# Fitting a helical minibinder to the copper chaperone PCu(A)C

How can a small helical protein cover exposed methionines and other greasy side chains while accommodating the histidines and charged groups among them? That is the problem posed by this site of strands and loops on the copper chaperone PCu(A)C, from an unclassified Psychrosphaera. All structures and binding effects here come from a model, with nothing measured.

Target sequence: MSLKIWKIVALSAAILWSNISFGHHLVMVEPVIRAAIHGMPSTAGFFSLTNSSDTDEYLINASSTISERVEFHNHIMNGDNMRMVKVDQILLPANDSIKFESGGMHLMFINLTNYPKAGSKVDVEFTTSSGRKFQITFSVKSILDEHKH

Starting binder, 92 residues: DSAAEAIIELIASIREVAKEVKSSGGGSKKELEIFKKLFARFVKKYKGKLSDDQLDQLLNVFQYALELLKEGGGPDDVFFLFFELEDYLDRQ

In silico complex, binder last:
Amino acid sequence: MSLKIWKIVALSAAILWSNISFGHHLVMVEPVIRAAIHGMPSTAGFFSLTNSSDTDEYLINASSTISERVEFHNHIMNGDNMRMVKVDQILLPANDSIKFESGGMHLMFINLTNYPKAGSKVDVEFTTSSGRKFQITFSVKSILDEHKH
Amino acid sequence: DSAAEAIIELIASIREVAKEVKSSGGGSKKELEIFKKLFARFVKKYKGKLSDDQLDQLLNVFQYALELLKEGGGPDDVFFLFFELEDYLDRQ
């Protein structure tokens, strides 16, 4: 194989490898933060997330400037009661979608330093198990105002 | 005392929502009964343990959740607020 052909093969492999590695295979749908309730120094965020790659991935961290901490939470059933618990990471199964919702997994913004109001935008940075970071802009909505008509 | 006034006001608000749920056929009677049980649980758990600021937070969240229930908010959204408040208070 001539040196020119080998360089073309090596370049093609590198291009295919970089296409496999880049992170827009994670698509977030309807990222919403509940508008802050007066006097409550926390709020919640919800979204759907699709992993269109063939590889399982995990969300291992989230952060935002509106709070001291962002945590992943889920609900657990304890025979008598439902309660929230912090989870350390969220599995994003290969070729699958997950939904964050008020009755299931969700983001918690702990100790708000800014109180997000309906109609504003809030940026949230996520970190994946592969070390990749990405930022999503969440819309802030009042769940109470959306029910009033 | 301000704590007693807040609790009395919230009880009155629960009674008004109960009348509206009964008359309208909106929001389920079941959700309202669960709401009342959660309120009673919070009063029992936190009686005498909250600062004035924490009591104000409790009142604001409960009034918000009652208004959401009155406006036809689903049980997951309404009850989420109680679990969020409980998690916050337990961290203190």

The binder docks mainly through helices 3 and 4. Each variant is compared with the template, the best design so far, which changes only when an improvement is kept.

## R41->I/F83->Y/E84->D

What follows from editing helices 2 and 4 together?

Result: The variant is predicted to be very harmful, with no reliable docking. In the template, binder R41 hydrogen-bonds to target N81, binder F83 lies against target M82 and M84, and binder E84 pairs with target R34. Shorter aspartate may underreach, but no edit is tested alone.

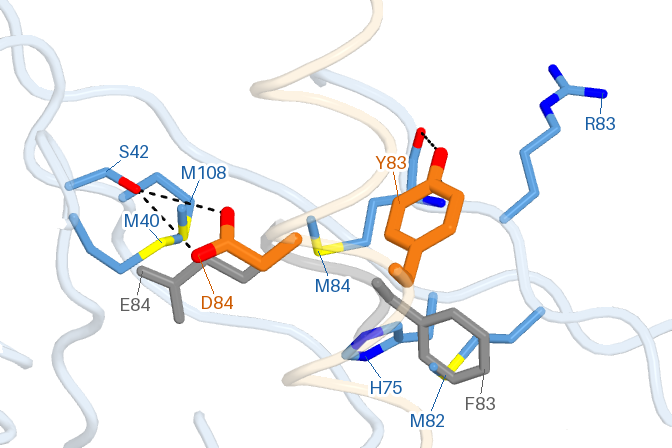
E84->D/F83->Y near target M40, S42 and M82, with old side chains gray, new ones orange and target residues blue. Each close-up shows one of several predicted models, with close polar atoms joined by dashes; only those that persist from model to model count as bonds in the text.

## R41->E/F80->L/E84->Q

How do a charge reversal, a smaller hydrophobe and an amide fare?

Result: They are predicted to be harmless, leaving the template in place. Binder E41 loses contact, while L80 covers less than phenylalanine but retains target F46, S102 and H106. Binder Q84 gives up the salt bridge to target R34; binder D77 takes it over, perhaps compensating.

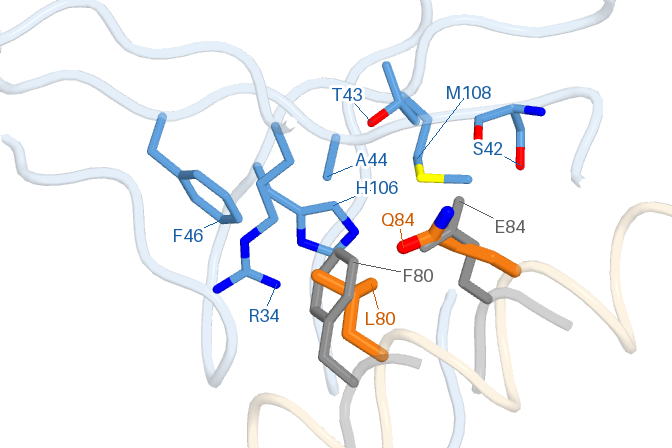
F80->L/E84->Q beside target R34, F46 and H106.

## F80->R/E84->D/R91->K

What do three edits along helix 4 do?

Result: This set is predicted to be severely harmful, and no dependable pose emerges. Arginine probably suits binder position 80 poorly, bringing charge toward target F46 and M108. The shorter replacements could also disturb the salt bridges from binder E84 to target R34 and binder R91 to target E71.

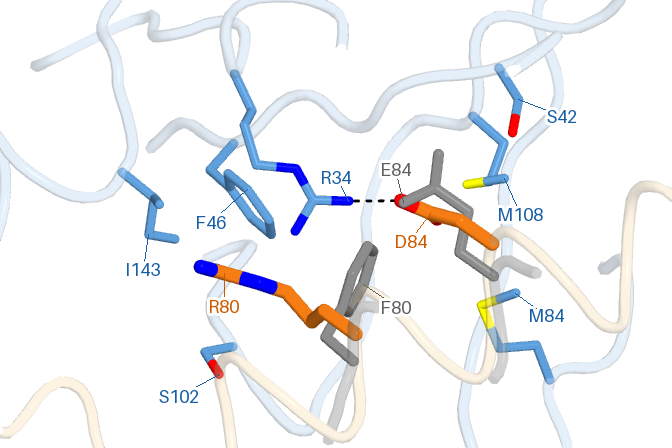
F80->R/E84->D near target R34, F46 and M108.

## Q57->L/L85->M

What happens with leucine in helix 3 and methionine in helix 4?

Result: The pair is predicted to be helpful and enters the template. Binder L57 trades a hydrogen bond to the target G39 backbone for packing against G39 and M40, which binder M85 also touches. Nonpolar cover plausibly suits this methionine. Binder R41 shifts to the target M82 backbone, and binder K37 pairs with target D80.

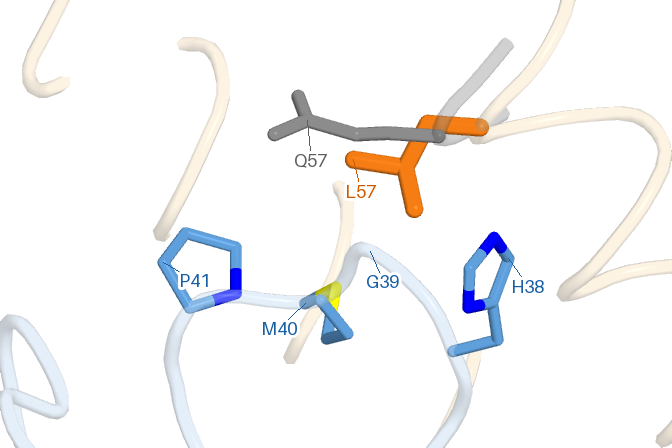
Q57->L beside target G39 and M40.

## L38->F/L57->Y/Y88->H

How does the binder respond to three different rings?

Result: They are predicted to be very harmful, leaving the docking uncertain. In the template, binder L38 meets target M82, while binder L57 and Y88 flank target M40. Larger rings may crowd positions 38 and 57, and histidine offers less nonpolar surface than tyrosine.

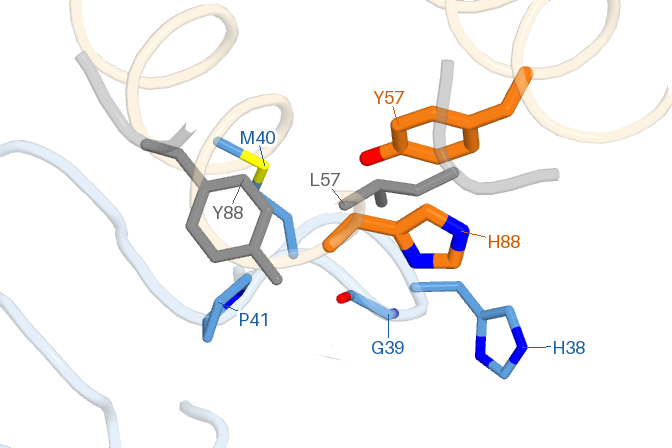
L57->Y/Y88->H near target M40 and P41, with the variant superimposed on the earlier design's pose.

## L38->E/D77->E/L81->I

What comes of two glutamates and an isoleucine?

Result: The combination is predicted to be harmful. Binder E38 abandons target M82, probably a poor partner for a carboxylate. Binder E77 hydrogen-bonds to target H147 instead of S102, and binder I81 rests against target I37, but these contacts apparently fail to compensate.

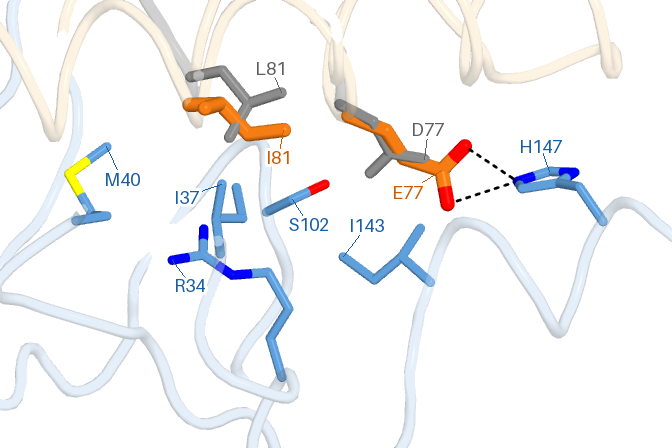
D77->E/L81->I near target I37, S102 and H147.

## K37->R/F83->W/E84->R

What is the effect of three larger side chains?

Result: The variant is predicted to be strongly harmful and finds no convincing pose. Binder R37 could still pair with target D80, but R84 would bring positive charge toward target R34. Tryptophan may also overfill the space binder F83 occupies among target H75, M77 and M82.

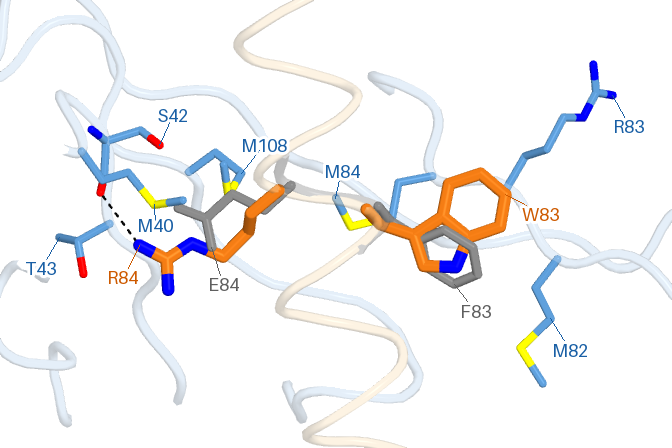
E84->R/F83->W near target M82, M84 and M108.

## L68->F/F83->L/D87->S

What if helix 3 gains a ring and helix 4 loses one?

Result: This is predicted to be very harmful. Binder F68 adds contact with target L144, but binder L83 loses target H75, M77 and R83, and binder S87 only grazes target H73 and M84. Thinner packing along helix 4 is a plausible cause.

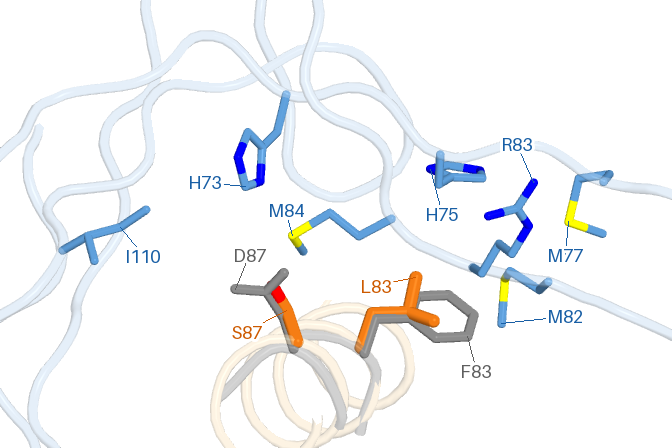
F83->L/D87->S near target H75, M77 and M84.

## L58->A/L68->Y/F80->L

How do alanine, tyrosine and leucine fare together?

Result: They are predicted to be helpful, and the template adopts them. Binder Y68 lies against target I143 and L144, while binder L80 again fits beside target F46, S102 and H106. Binder position 58 has no lasting target contact before or after. Binder D77 and F79 gain packing on target I143 and M77, respectively, so the helices may settle better.

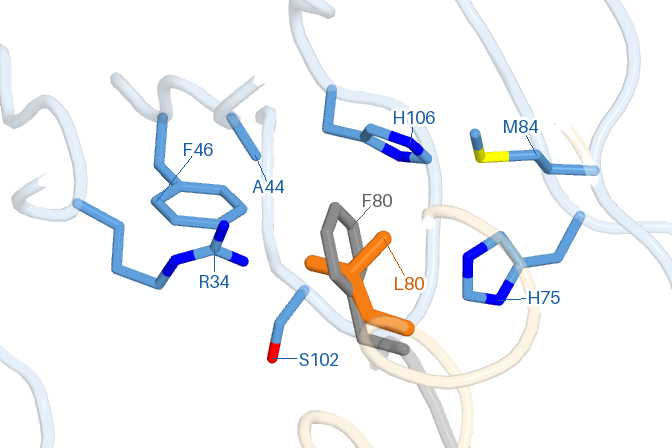
F80->L beside target F46, S102 and H106.

## R41->E/D77->N/R91->M

What follows from replacing three charged residues?

Result: The edits are predicted to be severely harmful. Binder E41 loses the target M82 backbone, N77 loses its hydrogen bond to target S102, and M91 leaves target E71 and I110. Although position 41 tolerated glutamate earlier, these combined polar losses may be too much.

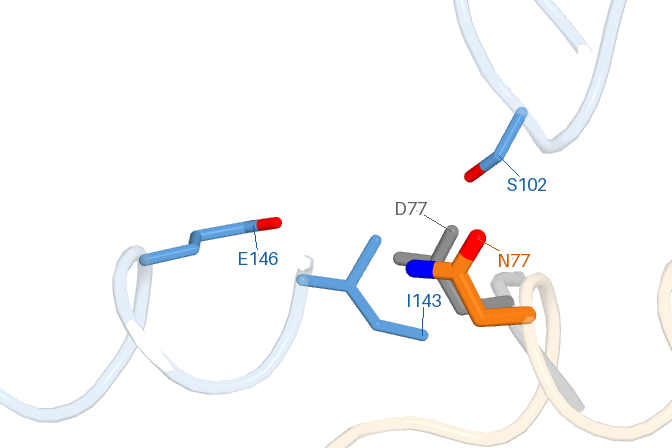
D77->N near target S102 and I143.

## R41->E/F83->I/Y88->M

What if two aliphatic side chains accompany the charge reversal?

Result: This variant is predicted to be very harmful. Binder E41 again disengages, and binder M88 keeps tyrosine's contact with target P41. Binder I83 misses target H75 and M77, as leucine did, suggesting that phenylalanine's reach matters.

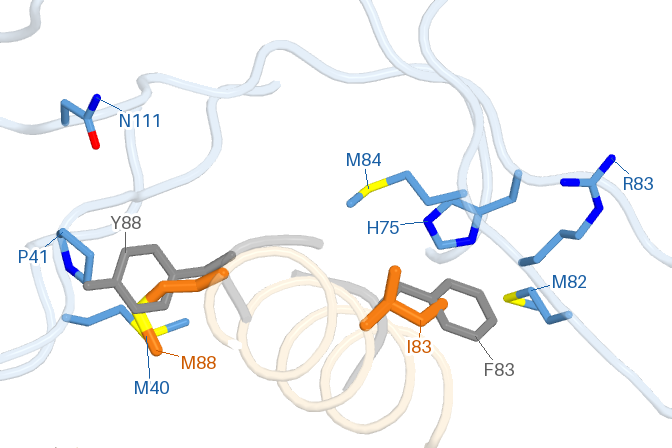
F83->I/Y88->M near target P41, H75 and M82.

## R41->D/Y64->M

How does aspartate in helix 2 combine with methionine in helix 3?

Result: Together they are predicted to be strongly harmful. Binder D41 cannot donate arginine's hydrogen bond to the target M82 backbone. Binder M64 keeps tyrosine's partners, target I37, I143 and L144, so the contacts alone do not explain the size of the drop.

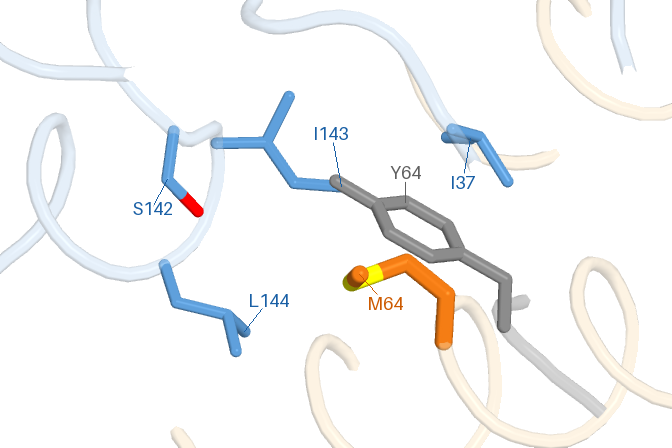
Y64->M beside target I37, I143 and L144.

## E71->K/G74->S/E84->Q

What does replacing two glutamates and a loop glycine do?

Result: It is predicted to be harmful. Binder K71 stops packing against target L144, H147 and K148, perhaps repelled by that lysine; binder position 74 stays off the interface. Binder Q84 loses target R34 and S42, but binder D77 again picks up R34, as in the earlier harmless variant, so glutamine may not be responsible.

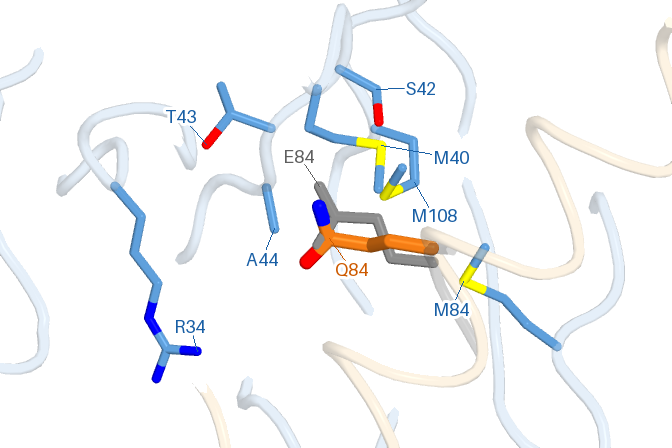
E84->Q near target R34, S42 and M108.

## Y68->M/F83->I/E84->L

How do three nonpolar replacements fare?

Result: They are predicted to be very harmful, with no trustworthy pose. Leucine cannot reproduce binder E84's bonds to target R34 and S42. The rings of binder Y68 and F83 also disappear, probably weakening packing at two separate patches.

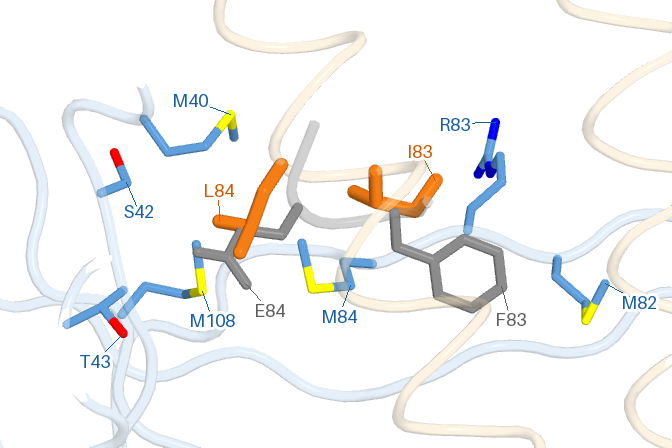
E84->L/F83->I near target S42, M82 and M108.

## R41->K/Y68->L/E71->K

What happens with two lysines and the original leucine at position 68?

Result: The set is predicted to be harmful. Binder K41 loses the target M82 backbone and only brushes target N81. Binder L68 keeps tyrosine's partners and adds target H147, while binder K71 loses target H147 and K148. Both variants carrying K71 decline, tentatively implicating it.

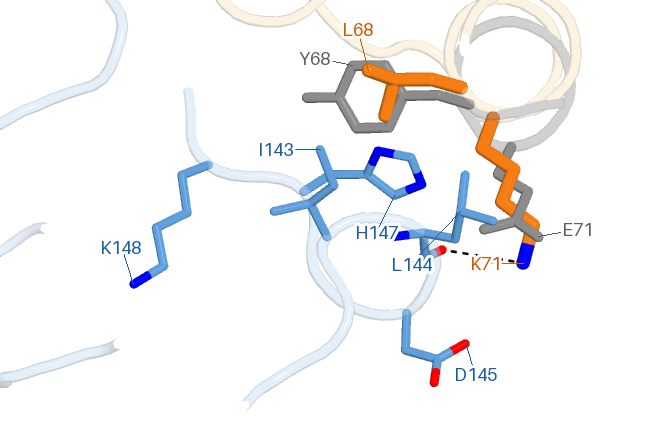
E71->K/Y68->L near target L144, H147 and K148.

## E67->Q/Y88->H/R91->V

What comes of one edit in helix 3 and two near the binder's C-terminus?

Result: These are predicted to be severely harmful, and docking becomes unreliable. In the template, binder E67 touches target L144 and binder Y88 covers target P41. Valine cannot form binder R91's salt bridge with target E71, which may compound the loss of tyrosine.

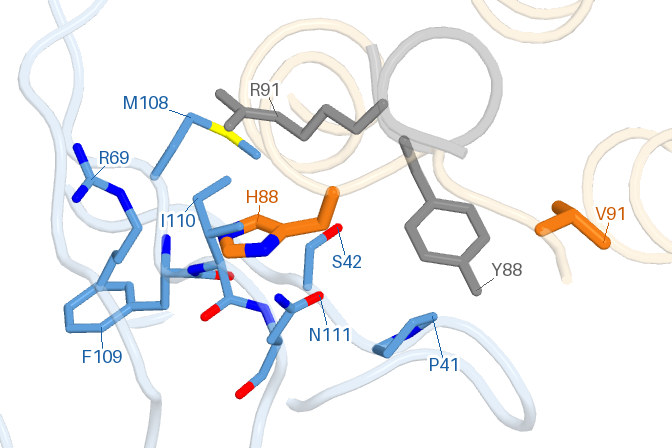
Y88->H/R91->V near target P41, R69 and I110, with the variant overlaid on the earlier design's pose.

## K47->Q/E67->K/M85->F

How do a loop edit, a charge reversal and a new ring combine?

Result: The variant is predicted to be helpful and becomes the template. Binder F85 packs against target M40, which methionine had come to touch only lightly; a broad ring may cover it better. Binder K67 keeps glutamate's contact with target L144, and binder position 47 remains off the interface. The credit cannot be divided.

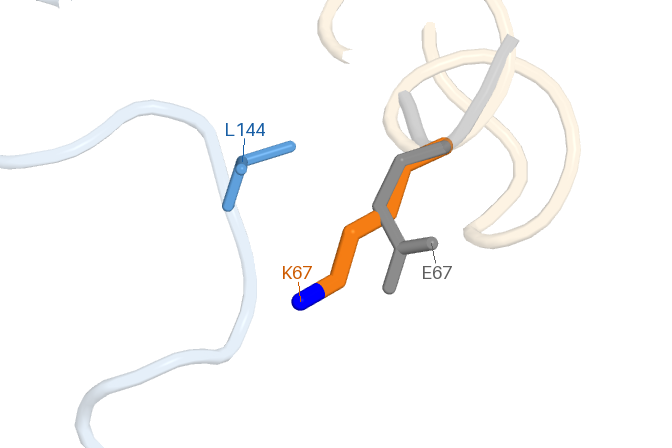
E67->K beside target L144.

## What the target wants

The best design overall carries K47->Q/Q57->L/L58->A/E67->K/L68->Y/F80->L/L85->F. It is predicted to be a large improvement on the start, with a confidently modelled interface.

Its sequence: DSAAEAIIELIASIREVAKEVKSSGGGSKKELEIFKKLFARFVKKYQGKLSDDQLDLALNVFQYALKYLKEGGGPDDVFLLFFEFEDYLDRQ

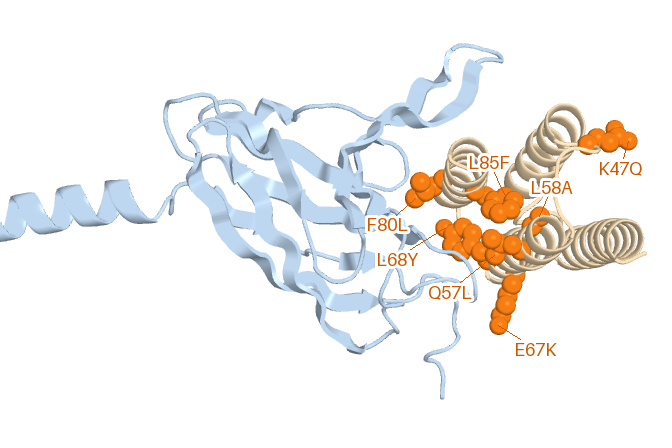
The final complex, with the target pale blue, the binder pale orange and side chains that differ from the start as orange spheres.

Because edits came in groups, preferences at single positions remain inferences. The predictions favor nonpolar cover for target M40 and P41 from binder L57, F85 and Y88, and tyrosines at binder positions 64 and 68 against the patch around target I143. Binder position 80 suits leucine or phenylalanine beside target F46. Position 83 appears stricter, since every variant replacing its phenylalanine fares much worse.

Around this packing, the predictions favor polar anchors: binder R41 to the target M82 backbone, binder D77 to target S102, binder E84 to target R34 and S42, and binder R91 to target E71. They argue against arginine at binder position 80, lysine at 71, histidine at 88, and aspartate, arginine or leucine at 84.